Student: The target is small ribosomal subunit protein uS7, with this sequence: MGPKLLQDPKLPPPADMRSKPAPKRIVTPDPNFQSDIVTKLINRVMKSGKKSVARAQVYTAFGIIKNQTGQEPLPVFLTALENIRPQMEVRSRRIGGAAYQVPSPVRGPRRDSLAIRWLITAAISRPNSQFHTFADKLAVEIIDAANSTGGAIKKKMDTHRMAEANKAFAHFRW

The starting design is a 66-residue minibinder: QTPKEEARELNEEEFERMEASGKMSEEEIQEAKDKLQEGLELLEGLSEEVANQVYLNMIKYLRAAQ

Predicted starting complex, target first:
């Protein structure tokens, strides 16, 4: 049998299972996708605690990336995220009872969280007439972001412009 | 009136108050106008919806400043 009970993601469930895949302990990522950032993507895609469904969508998207680009999907995904990760954003802050948008640097894990959120939001926004599944939309969005285009990149650029404009205004009462 | 137009009017009023206050030289006031213009140019790359969010935020600052 192999060196451990961990399974390749392509293996079917054991024959005596009638409905569901193997238990959760096979959710430990295989070595090729054992990446903290891939786990973060899966967790953000996940709805209603259905992690196995979300993982299948991400793995399908990575398969599409490999088919369309001929490149390994993890490096393409990492390049896409680096292009999306913001340095600045605007945040709401209460001043005198009113809420204002204030420029703020983005640091640490929040950079990853925003990049993943924007990637998924941009993927969902793609027209269904051109793409039949979420996995198709996600794959194309990742490829576009790796080439510095697409909706997630536009969101980063707009966010930086908003932050810079508000920074210019914040030090001067006018 | 659009948020852009409202922000413009409030900025003009603020510069008039600066001029009347006597706290700033004409040269300092012109520098402030130039910095405002530089900031406004960043908005030209944004969609109208997003640019309006920035204008609305500016209006809040200007109205709070009196």

Where do they meet?

Tutor: The binder's three helices cover a helical stretch of the target from Asp158 to Ala170, the tail that follows through Trp174, and a strand carrying Ala99, Tyr100 and Gln101. Here, residues numbered 90 and above are the target's, and the rest are the binder's. Every structure and change in binding is predicted, not measured.

Student: The first variant has threonine in place of Val54, which rests on Met162 and Phe169, and glutamate in place of Lys60, which lies against Tyr100 and hydrogen-bonds to the Ala99 backbone. Does this tend to improve or spoil binding?

Tutor: It tends to spoil predicted binding, so the start remains the running best. No reliable pose emerges. Added polarity at a greasy contact or the charge reversal could be responsible.

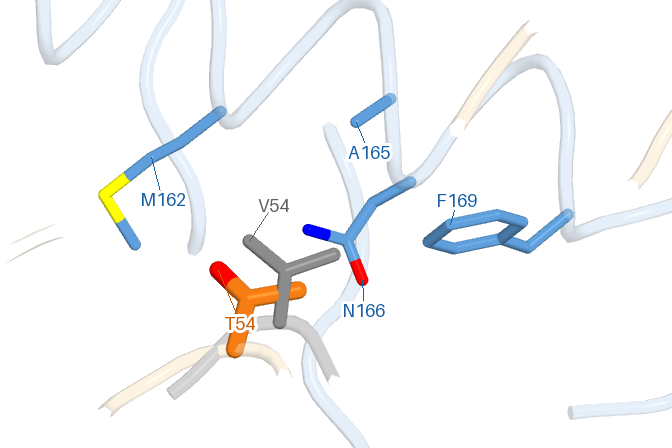
Threonine in place of Val54 near Met162 and Phe169, with the old side chain gray, the new one orange and target residues blue. The close-ups each come from a single predicted structure, whose polar contacts are dashed; the discussion ignores those that don't recur across predictions.

Student: Gly45 makes a backbone hydrogen bond to Arg161, and Ala64 grazes Tyr100. With tryptophan in place of Gly45 and valine in place of Ala64, should we expect improvement?

Tutor: No, expect a steep decline. The binder cannot be placed with confidence. Both edits add bulk, so crowding is plausible, though neither can be singled out.

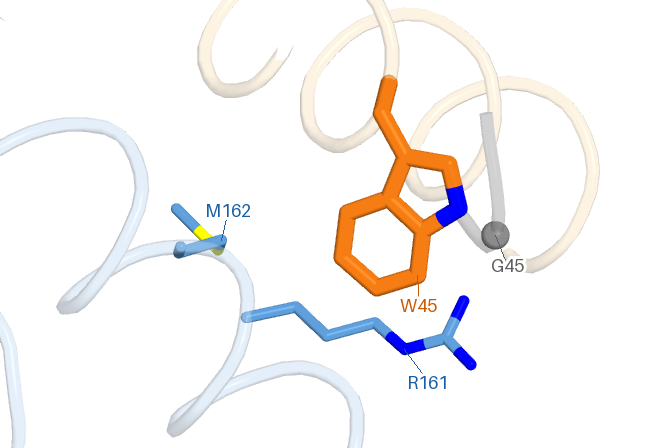
Tryptophan in place of Gly45, laid onto the earlier pose beside target Arg161 and Met162.

Student: Gln53 brushes Gln101 and Met162, while Leu62 leans on Trp174. Is complex formation favoured or disfavoured by phenylalanine in place of Gln53 and valine in place of Leu62?

Tutor: Strongly disfavoured in the prediction, with no dependable structure to inspect. The ring may not fit, or valine, shorter and less suited to helices, may support Trp174 poorly.

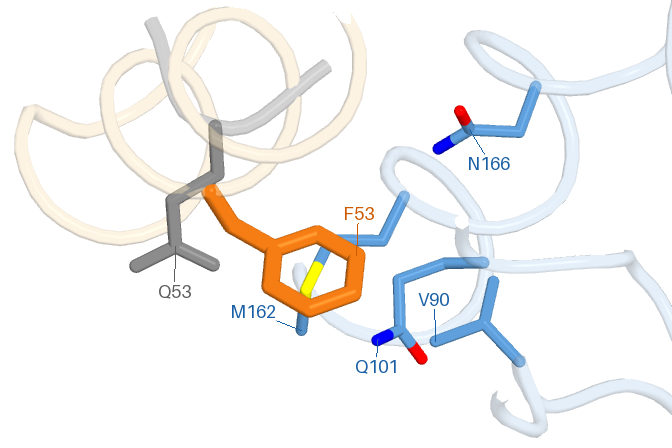
Phenylalanine in place of Gln53, near target Gln101, Met162 and Asn166.

Student: Judge leucine in place of Val50, which sits against Met162. Does binding drop?

Tutor: No, predicted binding climbs, and this becomes the running best. Leu50 keeps Met162 and reaches Asp158, while Gln53 settles against Met162. One extra carbon probably lets it cover more of the target helix.

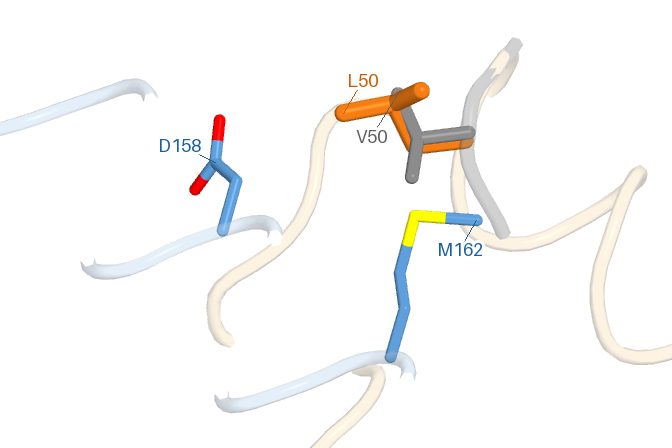
Leucine in place of Val50, beside target Asp158 and Met162.

Student: Estimate whether lysine in place of that Leu50, which spans Asp158 and Met162, improves, impairs or maintains binding.

Tutor: It likely impairs it severely, and the modelled pose is uncertain. Lysine might seem a partner for Asp158, but nonpolar cover for Met162 appears to matter more. Leucine stays.

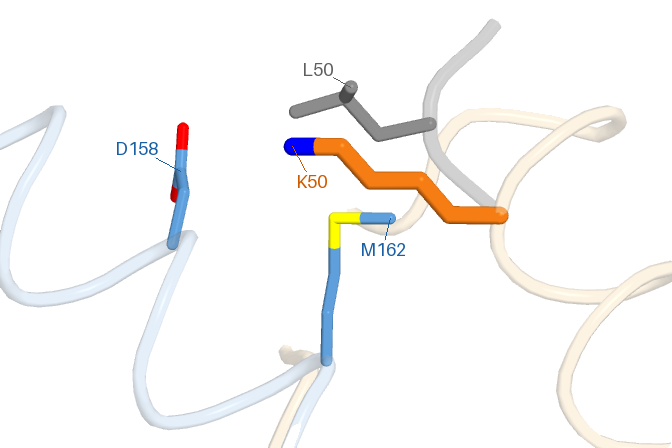
Lysine in place of Leu50, laid onto the earlier pose beside target Asp158 and Met162.

Student: Ala32 now only skims Phe172, and Tyr61 lies against Tyr100. Does glycine in place of Ala32, with methionine in place of Tyr61, tend to improve or spoil binding?

Tutor: It tends to improve computed binding, and both edits are carried forward. Gly32 still skims Phe172, while Met61 touches Tyr100, Ala170 and Arg173. Leu42 gains contact with Ala165 and Leu43 with Phe169, though Met18 leaves Phe172. Flexible methionine may fit between the target's strand and tail better than a rigid ring, but its share is not isolated.

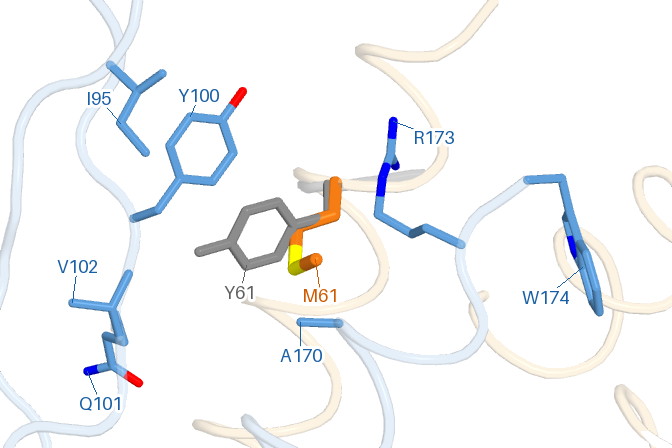
Methionine in place of Tyr61, among target Tyr100, Ala170 and Arg173.

Student: Glu44 has no lasting target contact. Asn57 rests on Gln101 and hydrogen-bonds to its backbone and to Asn166. If we introduce isoleucine in place of Glu44 and valine in place of Asn57, should the binder improve?

Tutor: No, expect a large decline. There is no trustworthy pose, but valine's side chain cannot make those hydrogen bonds, so it is the likelier cause.

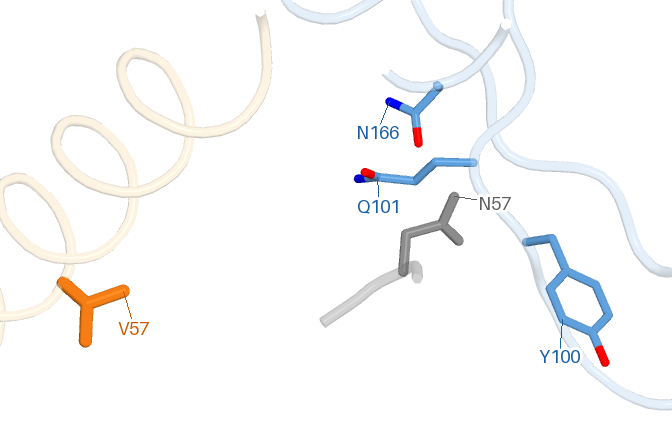
Valine in place of Asn57, laid onto the earlier pose near target Tyr100, Gln101 and Asn166.

Student: Is complex formation favoured or disfavoured by phenylalanine in place of Leu50, at the Asp158 and Met162 contact?

Tutor: It is predicted to be heavily disfavoured. Phe50 touches the same pair, but Leu43 loses Phe169. Perhaps the ring is too bulky and shifts the neighbouring packing; being hydrophobic does not seem enough here.

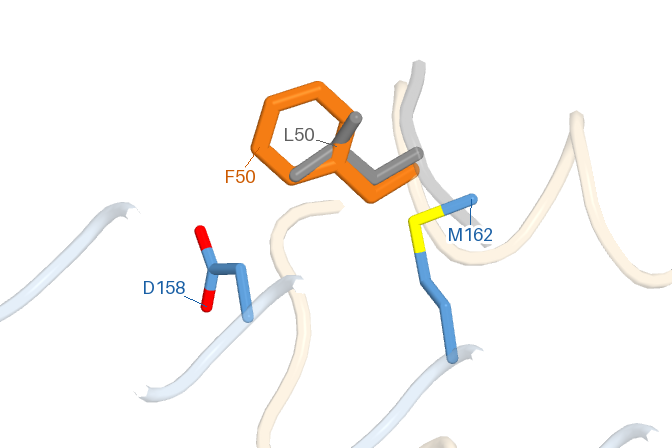
Phenylalanine in place of Leu50, beside target Asp158 and Met162.

Student: Glu14 lies against Trp174, and Met58 against Phe169. Judge arginine in place of Glu14 with asparagine in place of Met58: does binding drop?

Tutor: No, predicted binding climbs sharply, and both edits join the running best. Each new residue keeps its predecessor's partner, while Glu31 gains contact with His171 and Glu38 with Ala168. Arginine may suit the electron-rich tryptophan ring better than glutamate, and the smaller asparagine may let the tail settle closer. Their contributions cannot be separated.

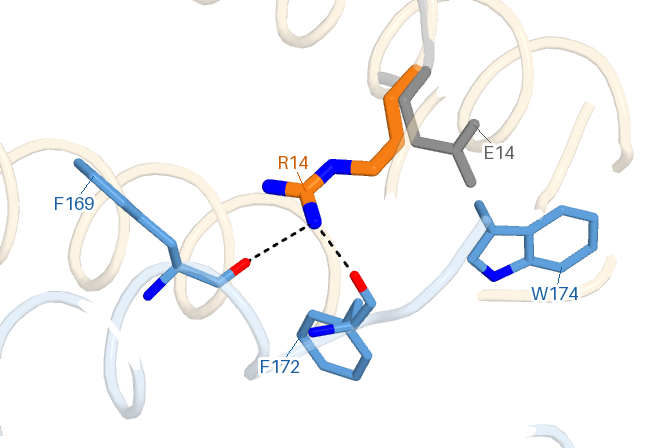
Arginine in place of Glu14 near target Phe172 and Trp174, with the old binder laid onto the new pose.

Student: Estimate what tyrosine in place of Val54, which touches Met162 and Phe169, does to binding.

Tutor: The prediction is that it impairs it greatly. Tyr54 meets Met162, Ala165 and Asn166 but gives up Phe169. Met61 and Leu62 pick up that ring, and Glu44 gains a backbone hydrogen bond to Arg161, yet Glu31 and Lys35 both lose His171. A large side chain in this central spot probably displaces the target's tail.

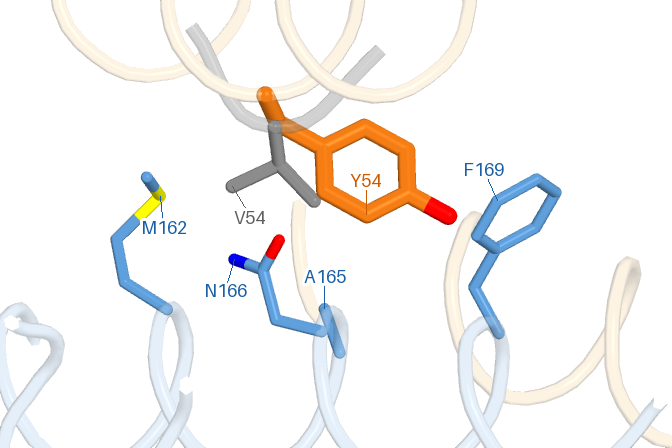
Tyrosine in place of Val54, among target Met162, Ala165, Asn166 and Phe169.

Student: Take glutamine in place of that same Val54, and leucine in place of Met61, which touches Tyr100 and Ala170. Does that tend to improve or spoil binding?

Tutor: It tends to spoil modelled binding badly. Gln54 keeps Met162 and hydrogen-bonds to Gln101 and Asn166, but loses Phe169. Leu61 keeps only Tyr100, Glu31 lets go of His171, and Glu38 leaves Ala168. The new hydrogen bonds apparently cannot repay the lost packing, though either edit could be at fault.

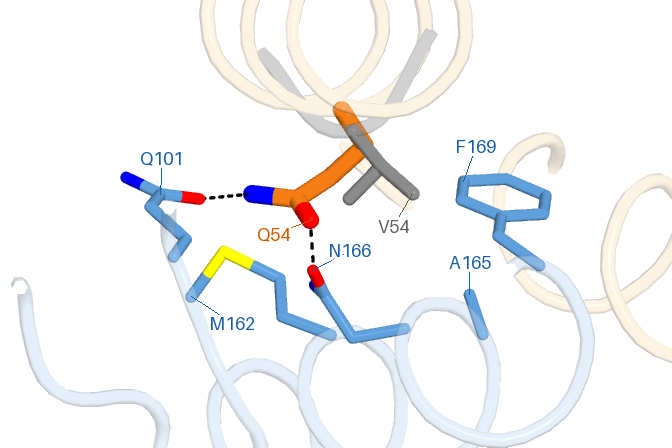
Glutamine in place of Val54, among target Gln101, Met162, Asn166 and Phe169.

Student: Leu40 now makes only glancing contact with Phe169. Should we expect improvement from phenylalanine in place of Leu40?

Tutor: No, expect no meaningful change, so the running best stands. Phe40 is just as marginal a contact. Tyr55 gains Phe169, while Glu38 loses Ala168 and Met61 loses Ala170. Position 40 seems too peripheral for a ring to help.

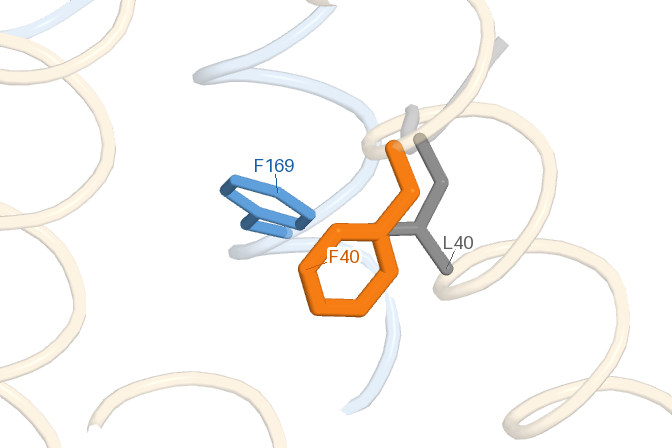
Phenylalanine in place of Leu40, near target Phe169.

Student: Met24 rests on Trp174. Leu42 covers Glu164 and Ala165 and makes a backbone hydrogen bond to Arg161. Is complex formation favoured or disfavoured by arginine in place of Met24 and isoleucine in place of Leu42?

Tutor: Neither; predicted formation is about the same, and the edits are not kept. Arg24 still meets Trp174, and Ile42 lies against Arg161, Glu164 and Ala165. Gly45 now supplies the backbone bond to Arg161. The replacements seem to do much the same jobs.

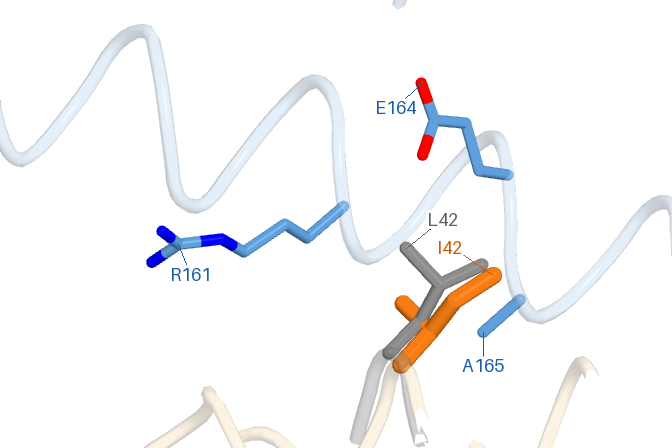
Isoleucine in place of Leu42, beside target Arg161, Glu164 and Ala165.

Student: Judge alanine back in place of Gly32, which just brushes Phe172. Does binding drop?

Tutor: No, it is predicted to hold steady, and glycine stays. Ala32 touches Phe172 more fully, to no evident benefit. That suggests Met61 accounts for the gain from their paired edit, although the surrounding sequence now differs.

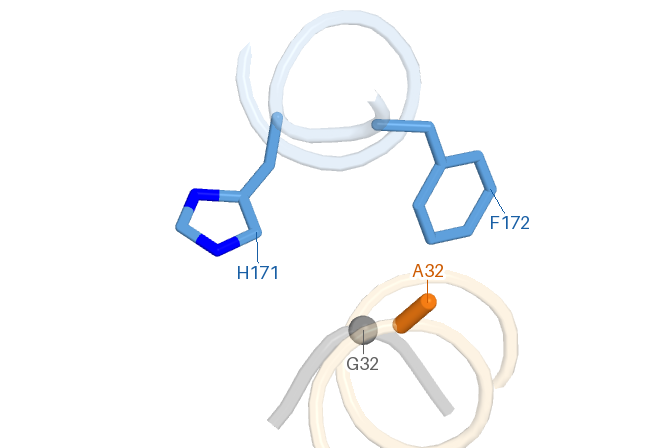
Alanine in place of Gly32, near target His171 and Phe172.

Student: Met24 and Ala65 both touch Trp174. Estimate whether tryptophan in place of Met24, with glutamate in place of Ala65, improves, impairs or maintains binding.

Tutor: It likely maintains computed binding, leaving the running best unchanged. Trp24 contacts Phe172 instead, Glu65 stays on Trp174, and Glu38 loses Ala168. These edge positions probably have room for varied side chains.

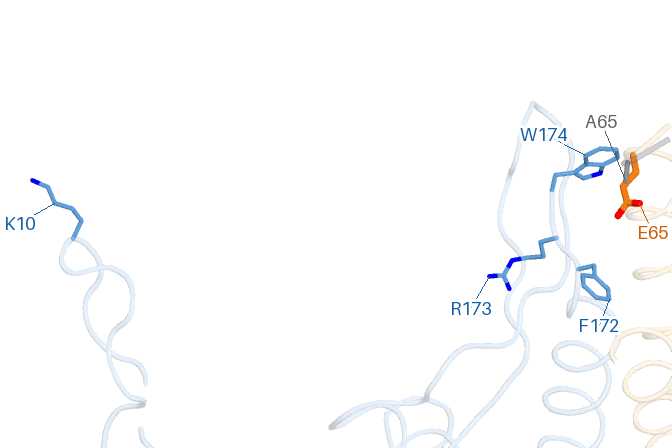
Glutamate in place of Ala65, near target Phe172, Arg173 and Trp174.

Student: Leu46 covers Asp158, Arg161 and Met162, and Leu50 shares Asp158 and Met162. Does methionine in place of Leu46, with isoleucine in place of Leu50, tend to improve or spoil binding?

Tutor: It tends to spoil predicted binding. Met46 loses Met162, and Ile50 loses Asp158; contacts gained by Glu44 and Tyr55 do not appear to compensate. Isoleucine branches near the backbone like valine and may share its limited reach, but either edit could contribute.

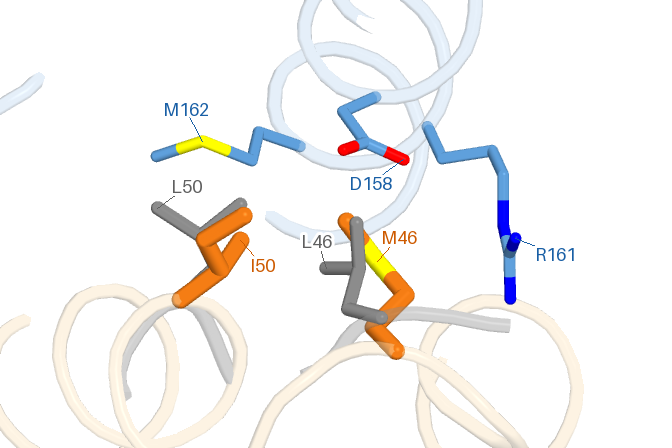
Methionine in place of Leu46 and isoleucine in place of Leu50, beside target Asp158, Arg161 and Met162.

Student: Gly45 now lightly touches Asp158 and Arg161, and Asn57 still bridges Gln101 and Asn166. With arginine in place of Gly45 and histidine in place of Asn57, should we expect improvement?

Tutor: No, expect a large decline. Arg45 lies against Arg161. His57 contacts Tyr100 and Gln101 and keeps the bond to the Gln101 backbone, but not to Asn166. Lys60 also loses Tyr100, Met61 loses Ala170, and Glu38 loses Ala168. The broken bridge, the neighbouring positive charges, or both may explain it.

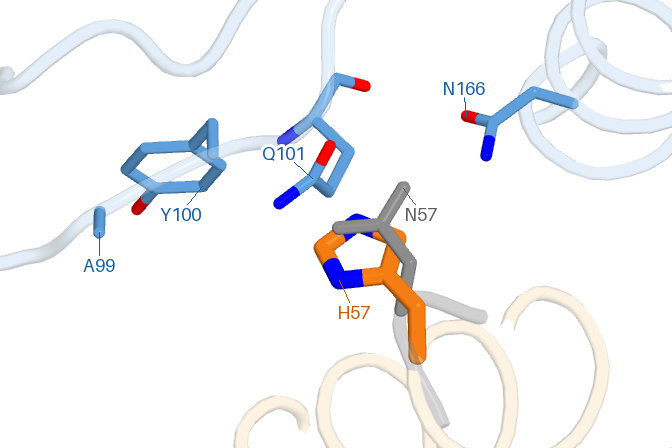
Histidine in place of Asn57, among target Tyr100, Gln101 and Asn166.

Student: Which design is best overall?

Tutor: The one with arginine in place of Glu14, glycine in place of Ala32, leucine in place of Val50, asparagine in place of Met58 and methionine in place of Tyr61. It is predicted to bind far better than the start, with a confidently modelled interface.

Its sequence is: QTPKEEARELNEERFERMEASGKMSEEEIQEGKDKLQEGLELLEGLSEELANQVYLNNIKMLRAAQ

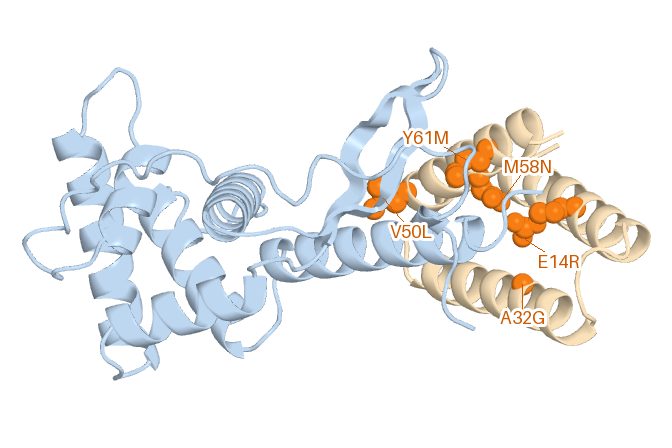
The whole final complex, with the target pale blue, the binder pale orange and side chains that differ from the start as orange spheres.

Student: What does this target want from a binder?

Tutor: The predictions favour closely fitted aliphatic side chains along the target helix: Leu46 and Leu50 over Asp158 and Met162, compact Val54 between Met162 and Phe169, and Leu36, Leu42 and Leu43 around Ala165 and Phe169. At the strand, they favour Asn57 bonding to both Gln101 and Asn166, Lys60 reaching the Ala99 backbone, and flexible Met61 spanning Tyr100 and Ala170.

Toward the tail, they favour Arg14 on Trp174 together with Asn58 on Phe169, while Glu31 and Lys35 hold His171. Positions 24, 32, 40 and 65 appear tolerant.

They argue against lysine or phenylalanine at 50 and tyrosine at 54. With less certainty, because the edits come in pairs, they also discourage polar side chains at 54, bulk at 45 and replacing Asn57.